An arginine on a target helix, paired in the starting model with two acidic antibody side chains, is the most distinctive residue of this site. The target is an RNA-binding protein from Chlamydiia, possibly a single domain of it, and the binder is an antibody Fv. Every structure and binding effect described here is inferred by computation rather than observed.

Target sequence: MDLCIGSLPKELNHAELKKLVETHAQVLNAKIICQEGVSRGFGFITVSDDDAQLVIHRLHGQMLGENKLCVKKAHSKRNLPRQVYISKKWREKALEKV

Starting design: VH: EVQLLESGGGLVQPGGSLRLSCAASGISLEDFPYMYWVRQAPGKGLEWIGSILVFTGAYTYYADSAKGRFTISRDNSKNTLYLQMNSLRAEDTAVYYCARGPSRYGKEDALWGQGTLVTVSS VL: DIQMTQSPSSLSASVGDRVTITCQASESISSDDLAWYQQKPGKAPKLLIYRASTLQSGVPSRFSGSGSGTDFTLTISSLQPEDFATYYCQQEDYPNTPRLTFGGGTKVEIK

In silico complex, binder last:
Amino acid sequence: MDLCIGSLPKELNHAELKKLVETHAQVLNAKIICQEGVSRGFGFITVSDDDAQLVIHRLHGQMLGENKLCVKKAHSKRNLPRQVYISKKWREKALEKV
Amino acid sequence: EVQLLESGGGLVQPGGSLRLSCAASGISLEDFPYMYWVRQAPGKGLEWIGSILVFTGAYTYYADSAKGRFTISRDNSKNTLYLQMNSLRAEDTAVYYCARGPSRYGKEDALWGQGTLVTVSS
Amino acid sequence: DIQMTQSPSSLSASVGDRVTITCQASESISSDDLAWYQQKPGKAPKLLIYRASTLQSGVPSRFSGSGSGTDFTLTISSLQPEDFATYYCQQEDYPNTPRLTFGGGTKVEIK
């Protein structure tokens, strides 16, 4: 199951995001969305379906400095047709929807 | 073979400062996102002091009793966690533990050091 | 902040007795966030149970945990001489800030 994780600090990288989630579940994939090499403050994590609710519970609302993480199920079947760089508007929309 | 070892405790006057160290061996501190400092006053219960996201070193979290006085840091090249304690008070007298919680959803045991005693007394 | 109230503060029991220790949270918490520790005099705490009911590897099966919401229980089904210790519940508050909250502890003494 794919999860969308938002409100990430811009300095957080893929490896650090993976380590943060790995306390709670096996991470099958982790990716931070960047534009021109700069983090856009959100990313996607792949975990098992059985682990998804625990990951949401443990990370949704967690503070990293001034950043309050937002974790929710991603629309993996929706597929982003051509997205390597995602606008702030899309990020907010993805985090607000189930 | 895997252990945490606290050091730097001792006797200090009120208003004084101490720096505690927590040296890890047989394990890298970077293997977990969080490590903790927990203290226990003589004859009392356990009290959380603060946490650090170890592999970044950028994010720290403190109990109200420690905010503004205590600073948690780490040096990954020395595999060591630190607690800088300033403006010490008599109520800071305790055994101080560094700890790591279970990792990978409880697959790895929690790890605690043996503790180091801090005595704050005139 | 969430407070954890542990009871009783101390108890005495005989070898072979069933011992029950309770922990009450000031507001509802996830069972995933609750742990039980054992601490013997002069030693660091040892994890017994995590996620309210999951037994840590190497912990004897006479230890069990149960409960949800605000009420949690540690049970020792048949008290052994090596179970003399103080027991702590611990809650992790991940959603707000990574913090630990401990109960006040329960000292178990064998008659």

Numbering is sequential along each chain. Residues marked heavy or light belong to the antibody, and all others to the target. Each trial makes one substitution in the template, the best design so far.

## Trial 1: heavy Y59M

Were the binder to take on heavy Y59M, the predicted result would be a large loss of binding. This CDR-H2 tyrosine packs against P9, L64 and G65 and hydrogen-bonds to E11. Methionine has neither ring nor hydroxyl, which may explain why the variant cannot be placed reliably.

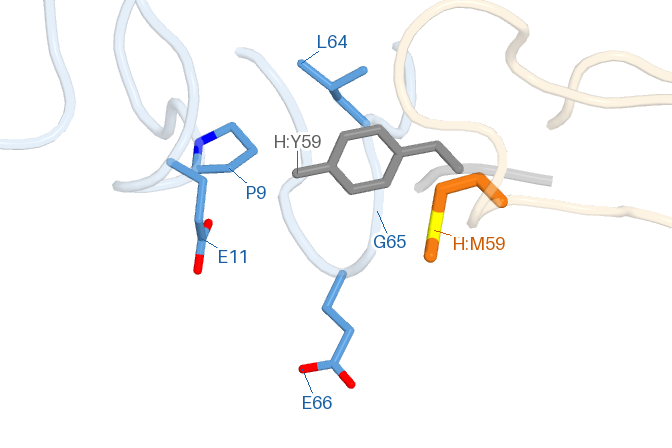
Heavy Y59M near target P9, E11, L64 and G65, with the old side chain gray, the new one orange and target residues blue. These views use one predicted model apiece and draw its polar contacts as dashes; some don't hold up in repeat predictions, and the text doesn't count them.

## Trial 2: heavy Y59H

The predicted affinity of heavy Y59H falls far behind the template's, again without a dependable pose. Histidine offers a ring and can hydrogen-bond, but is probably too short to reach E11 while covering P9, L64 and G65. Tyrosine stays.

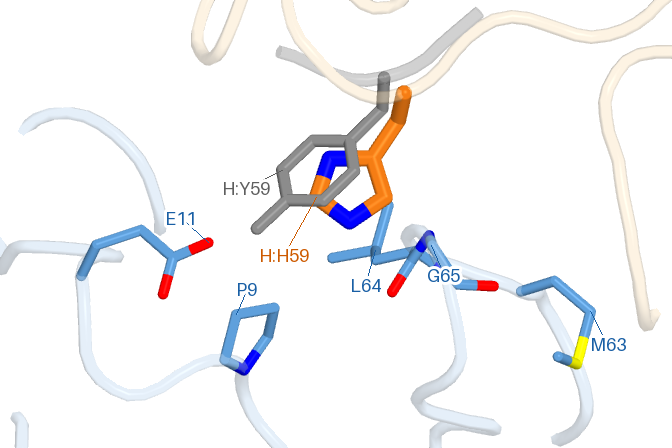
Heavy Y59H, laid onto the template's pose, near target P9, E11, L64 and G65.

## Trial 3: light P98D

Engineered into the template, light P98D loosens predicted binding. The CDR-L3 proline only grazes Q62, and the variant's position is uncertain, so contacts explain little. Proline may help by restraining the loop.

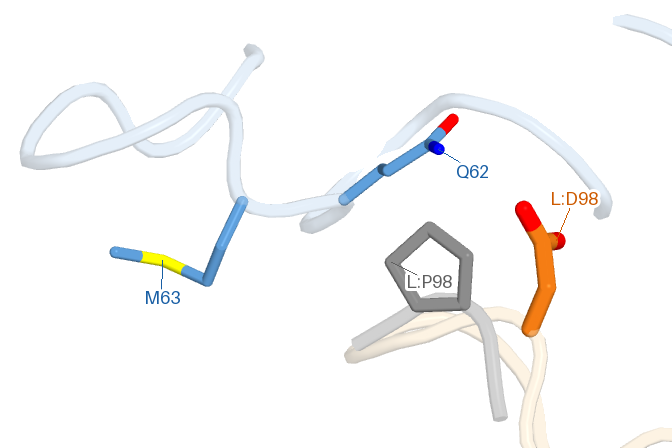
Light P98D beside target Q62 and M63.

## Trial 4: heavy Y105D

With heavy Y105D, the binder would be expected to lose affinity. The CDR-H3 tyrosine rests on H24 and L54, a surface that a small, charged aspartate is presumably ill suited to cover. No trustworthy pose emerges to check this.

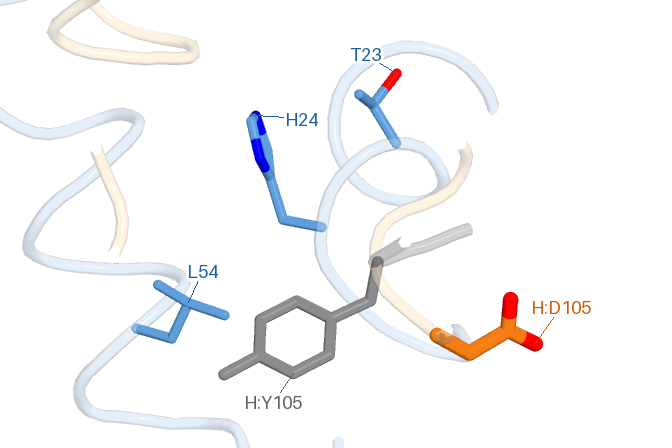
Heavy Y105D, laid onto the template's pose, near target T23, H24 and L54.

## Trial 5: light P95K

In computed affinity, light P95K comes out far ahead and becomes the template. The CDR-L3 proline makes a backbone-to-backbone hydrogen bond with Q62, whereas lysine bonds to the backbone of H57 and H60. Neighbouring light N96 gains main-chain bonds to G61 and M63, and heavy F55 replaces heavy P33 against L20. Removing the proline ring plausibly frees the loop to pair with the target strand, so the benefit may extend beyond lysine's own contacts.

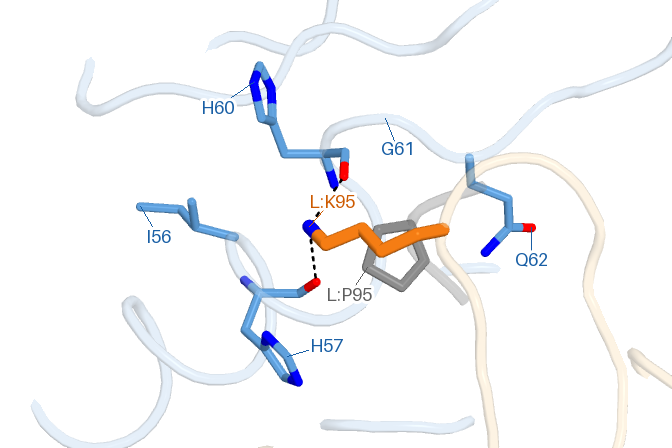
Light P95K near target H57, H60, G61 and Q62.

## Trial 6: light D32N

Introducing light D32N preserves predicted binding, and the template is unchanged. Both residues at this CDR-L1 position pack on L54 and bond to R58 through their own backbone, while heavy Y105 picks up contact with H24. Neither interaction at light position 32 needs a negative charge, which likely explains the tolerance.

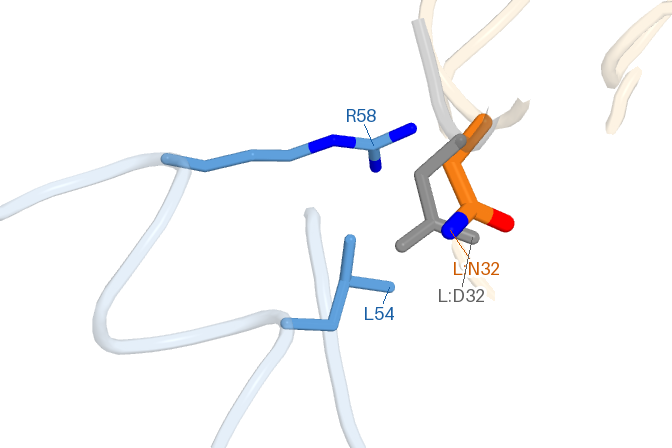
Light D32N beside target L54 and R58.

## Trial 7: heavy G57R

Adopting heavy G57R would improve binding in the model, and it is carried forward alongside light P95K. The CDR-H2 glycine has no stable contact, but arginine lies against E11 and forms a salt bridge with it. Heavy F55 also reaches L12, and heavy T56 gains backbone and side-chain hydrogen bonds to E16. The long cationic side chain seems to suit this acidic patch and to seat the loop more closely.

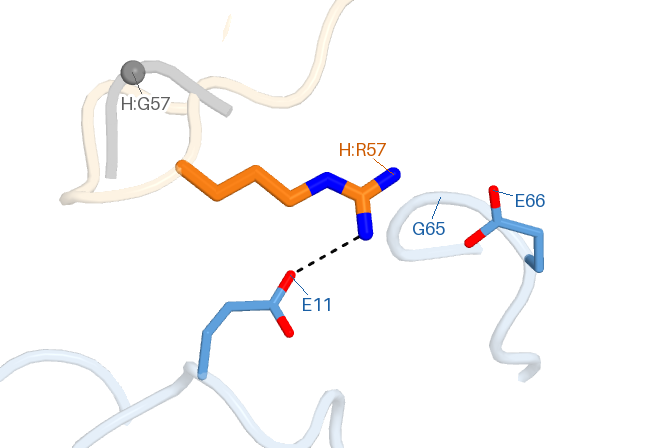
Heavy G57R near target E11, G65 and E66, with the old binder laid onto the new pose.

## Trial 8: heavy F55D

Set against the template, heavy F55D comes out behind in predicted affinity. The CDR-H2 phenylalanine packs on L12, E16, K19 and L20. Aspartate gives up that packing and brings a like charge close to E16, and heavy Y59 loses its bond to E11. New contacts elsewhere, including a salt bridge from heavy D31 to K19, apparently fail to compensate.

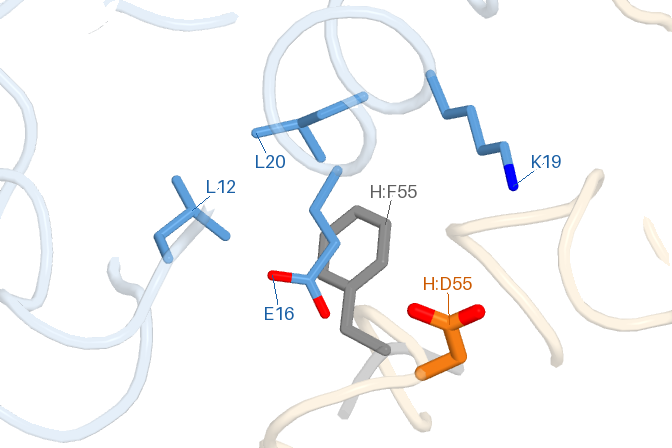
Heavy F55D among target L12, E16, K19 and L20.

## Trial 9: heavy R104S

Built into CDR-H3, heavy R104S leaves modelled binding about the same and is not retained. Arginine packs on H24. Serine does too, adding a main-chain bond with T23 and a hydrogen bond to R58, while heavy D31 pairs with K19 and heavy Y105 bonds to the E22 backbone. The contacts do not explain why these additions bring no gain.

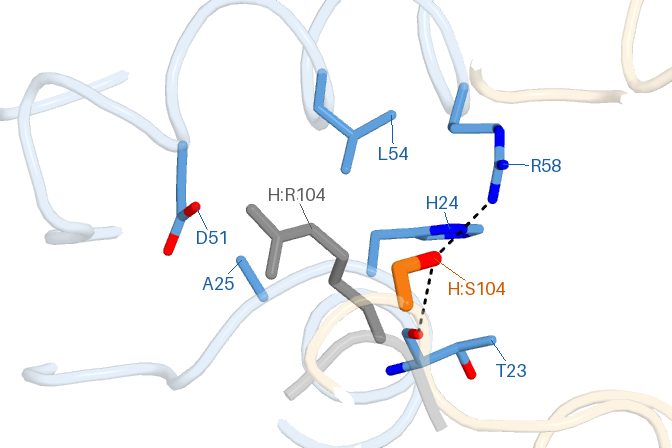
Heavy R104S near target T23, H24 and R58.

## Trial 10: heavy Y34I

Were heavy Y34I adopted, predicted binding would drop sharply. The CDR-H1 tyrosine spans L20, T23 and Q62, hydrogen-bonding to the last. Isoleucine, shorter and without a hydroxyl, keeps no lasting contact. Light N96 also loses its bond to G61 and light P98 its packing on Q62, although heavy R104 gains a salt bridge with E22. The tyrosine may therefore support the light chain's hold on the strand as well.

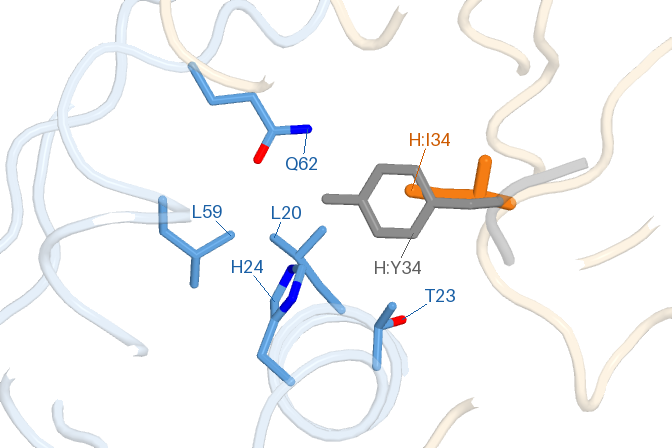
Heavy Y34I near target L20, T23 and Q62.

## Trial 11: heavy T56V

The computed affinity of heavy T56V trails the template's by a wide margin. Valine resembles this CDR-H2 threonine in shape, packs on E16 and keeps the backbone bond to it, but cannot make the side-chain bond. Despite gains elsewhere, heavy R57 loses packing on E11 and heavy Y59 on P9. The hydroxyl appears to hold the loop in place.

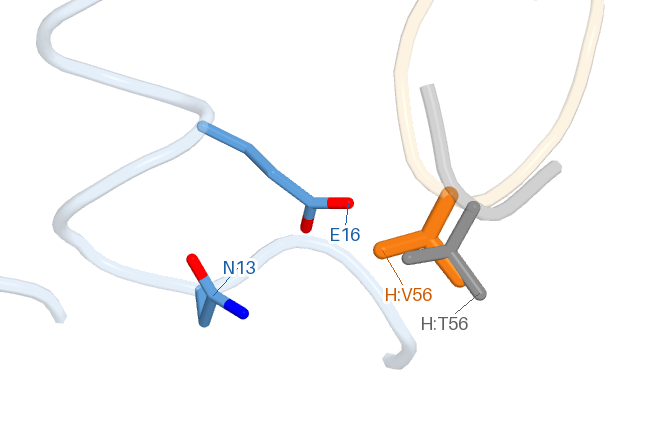
Heavy T56V beside target N13 and E16.

## Trial 12: heavy D109L

Placed in the template, heavy D109L weakens predicted binding. Neither residue at this CDR-H3 position touches the target consistently, though heavy Y34 loses its packing on Q62. Direct contacts cannot account for the result, and an effect on loop shape is only a possibility.

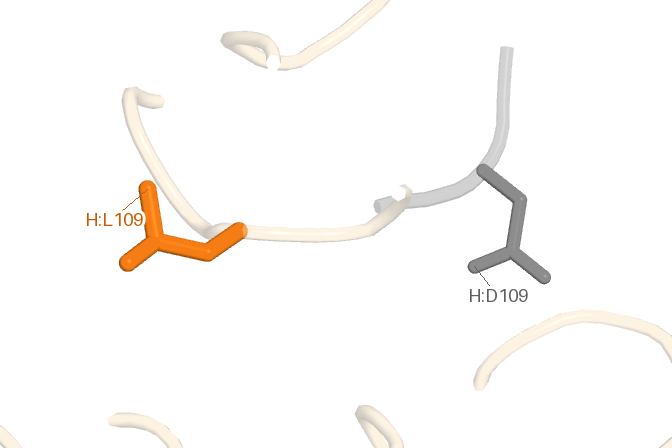
Heavy D109L, with the old binder laid onto the new pose and no target residue close enough to be drawn.

## Trial 13: light S30G

Light S30G would bring no appreciable change in predicted binding, so serine remains. In CDR-L1 it packs on H57, which glycine merely brushes, suggesting that this contact contributes little.

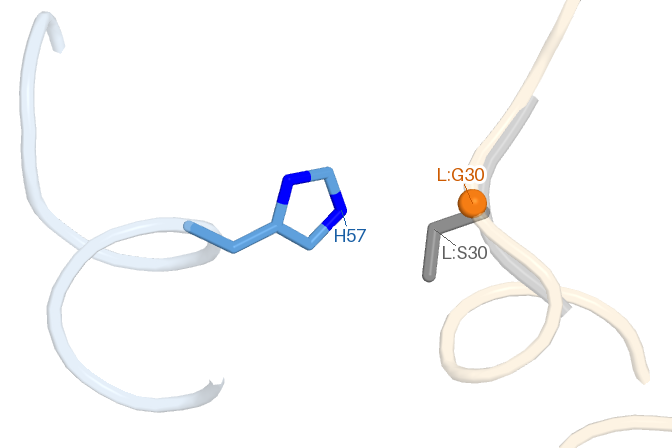
Light S30G beside target H57.

## Trial 14: heavy T56M

Against the template, heavy T56M fares far worse in modelled affinity. Methionine packs on E11 and E16 and retains the backbone bond to E16, but lacks threonine's hydroxyl. Heavy R57 loses its salt bridge, and heavy Y59 loses both its P9 packing and its E11 bond. As with valine, nonpolar contact seems a poor exchange for the hydrogen bond.

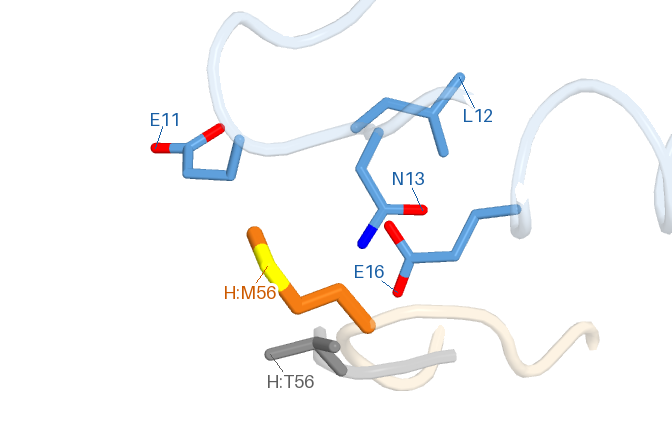
Heavy T56M near target E11, L12, N13 and E16.

## Trial 15: light Y94F

Engineered into CDR-L3, light Y94F maintains predicted binding without displacing the template. Both rings pack on H24 and R58, and phenylalanine adds a bond to Q62 through its backbone. The hydroxyl appears dispensable here.

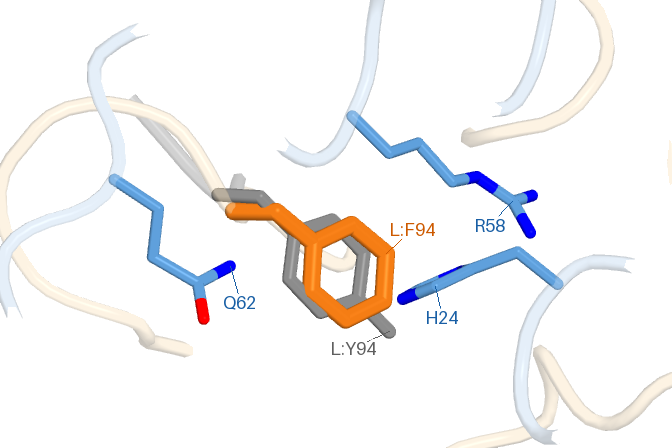
Light Y94F near target H24, R58 and Q62.

## Trial 16: light D33L

If the binder carried light D33L, the expected result would be a large loss of binding. The CDR-L1 aspartate packs on and hydrogen-bonds to H57 and forms a salt bridge with R58. Leucine only packs on R58, and light S30 loses H57 as well. Losing the carboxylate that engages both residues is the likely cause.

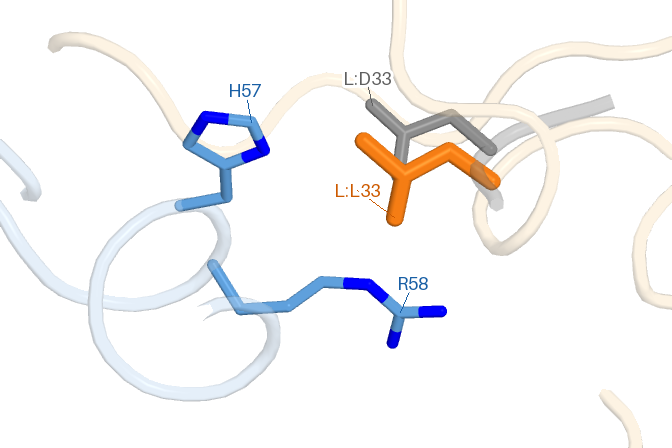
Light D33L beside target H57 and R58.

## What the target asks of a binder

The best design combines light P95K and heavy G57R. It is predicted to bind far better than the starting design, with a confidently modelled interface.

Final design: VH: EVQLLESGGGLVQPGGSLRLSCAASGISLEDFPYMYWVRQAPGKGLEWIGSILVFTRAYTYYADSAKGRFTISRDNSKNTLYLQMNSLRAEDTAVYYCARGPSRYGKEDALWGQGTLVTVSS VL: DIQMTQSPSSLSASVGDRVTITCQASESISSDDLAWYQQKPGKAPKLLIYRASTLQSGVPSRFSGSGSGTDFTLTISSLQPEDFATYYCQQEDYKNTPRLTFGGGTKVEIK

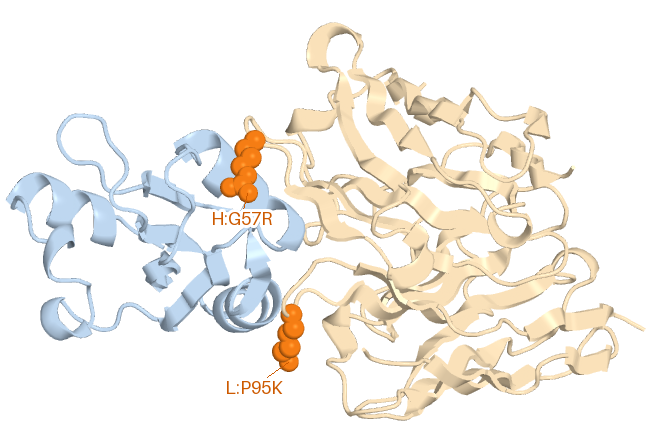
The whole final complex, with the target pale blue, the binder pale orange and side chains that differ from the start as orange spheres.

Around E11 and E16, the predictions favor a tyrosine at heavy 59, an arginine at heavy 57 and a hydroxyl-bearing threonine at heavy 56. They favor aromatic packing around L20, from heavy F55 and heavy Y34, with the latter also bonding to Q62. At H57 and R58 they favor the carboxylate of light D33, accompanied in the model by a second salt bridge to R58 from light E92.

Along G61 to M63, the preference is for main-chain pairing by light N96, which appears when lysine replaces proline at light 95. The lysine itself holds no steady contact in the final model. Light 30, 32 and 94 and heavy 104 tolerate the substitutions tried.

The predictions argue against aspartate in place of heavy F55, heavy Y105 or light P98, and against giving up either tyrosine at heavy 34 or 59. They also disfavor nonpolar replacements for heavy T56, light D33 and heavy D109, even though the last makes no steady contact with the target.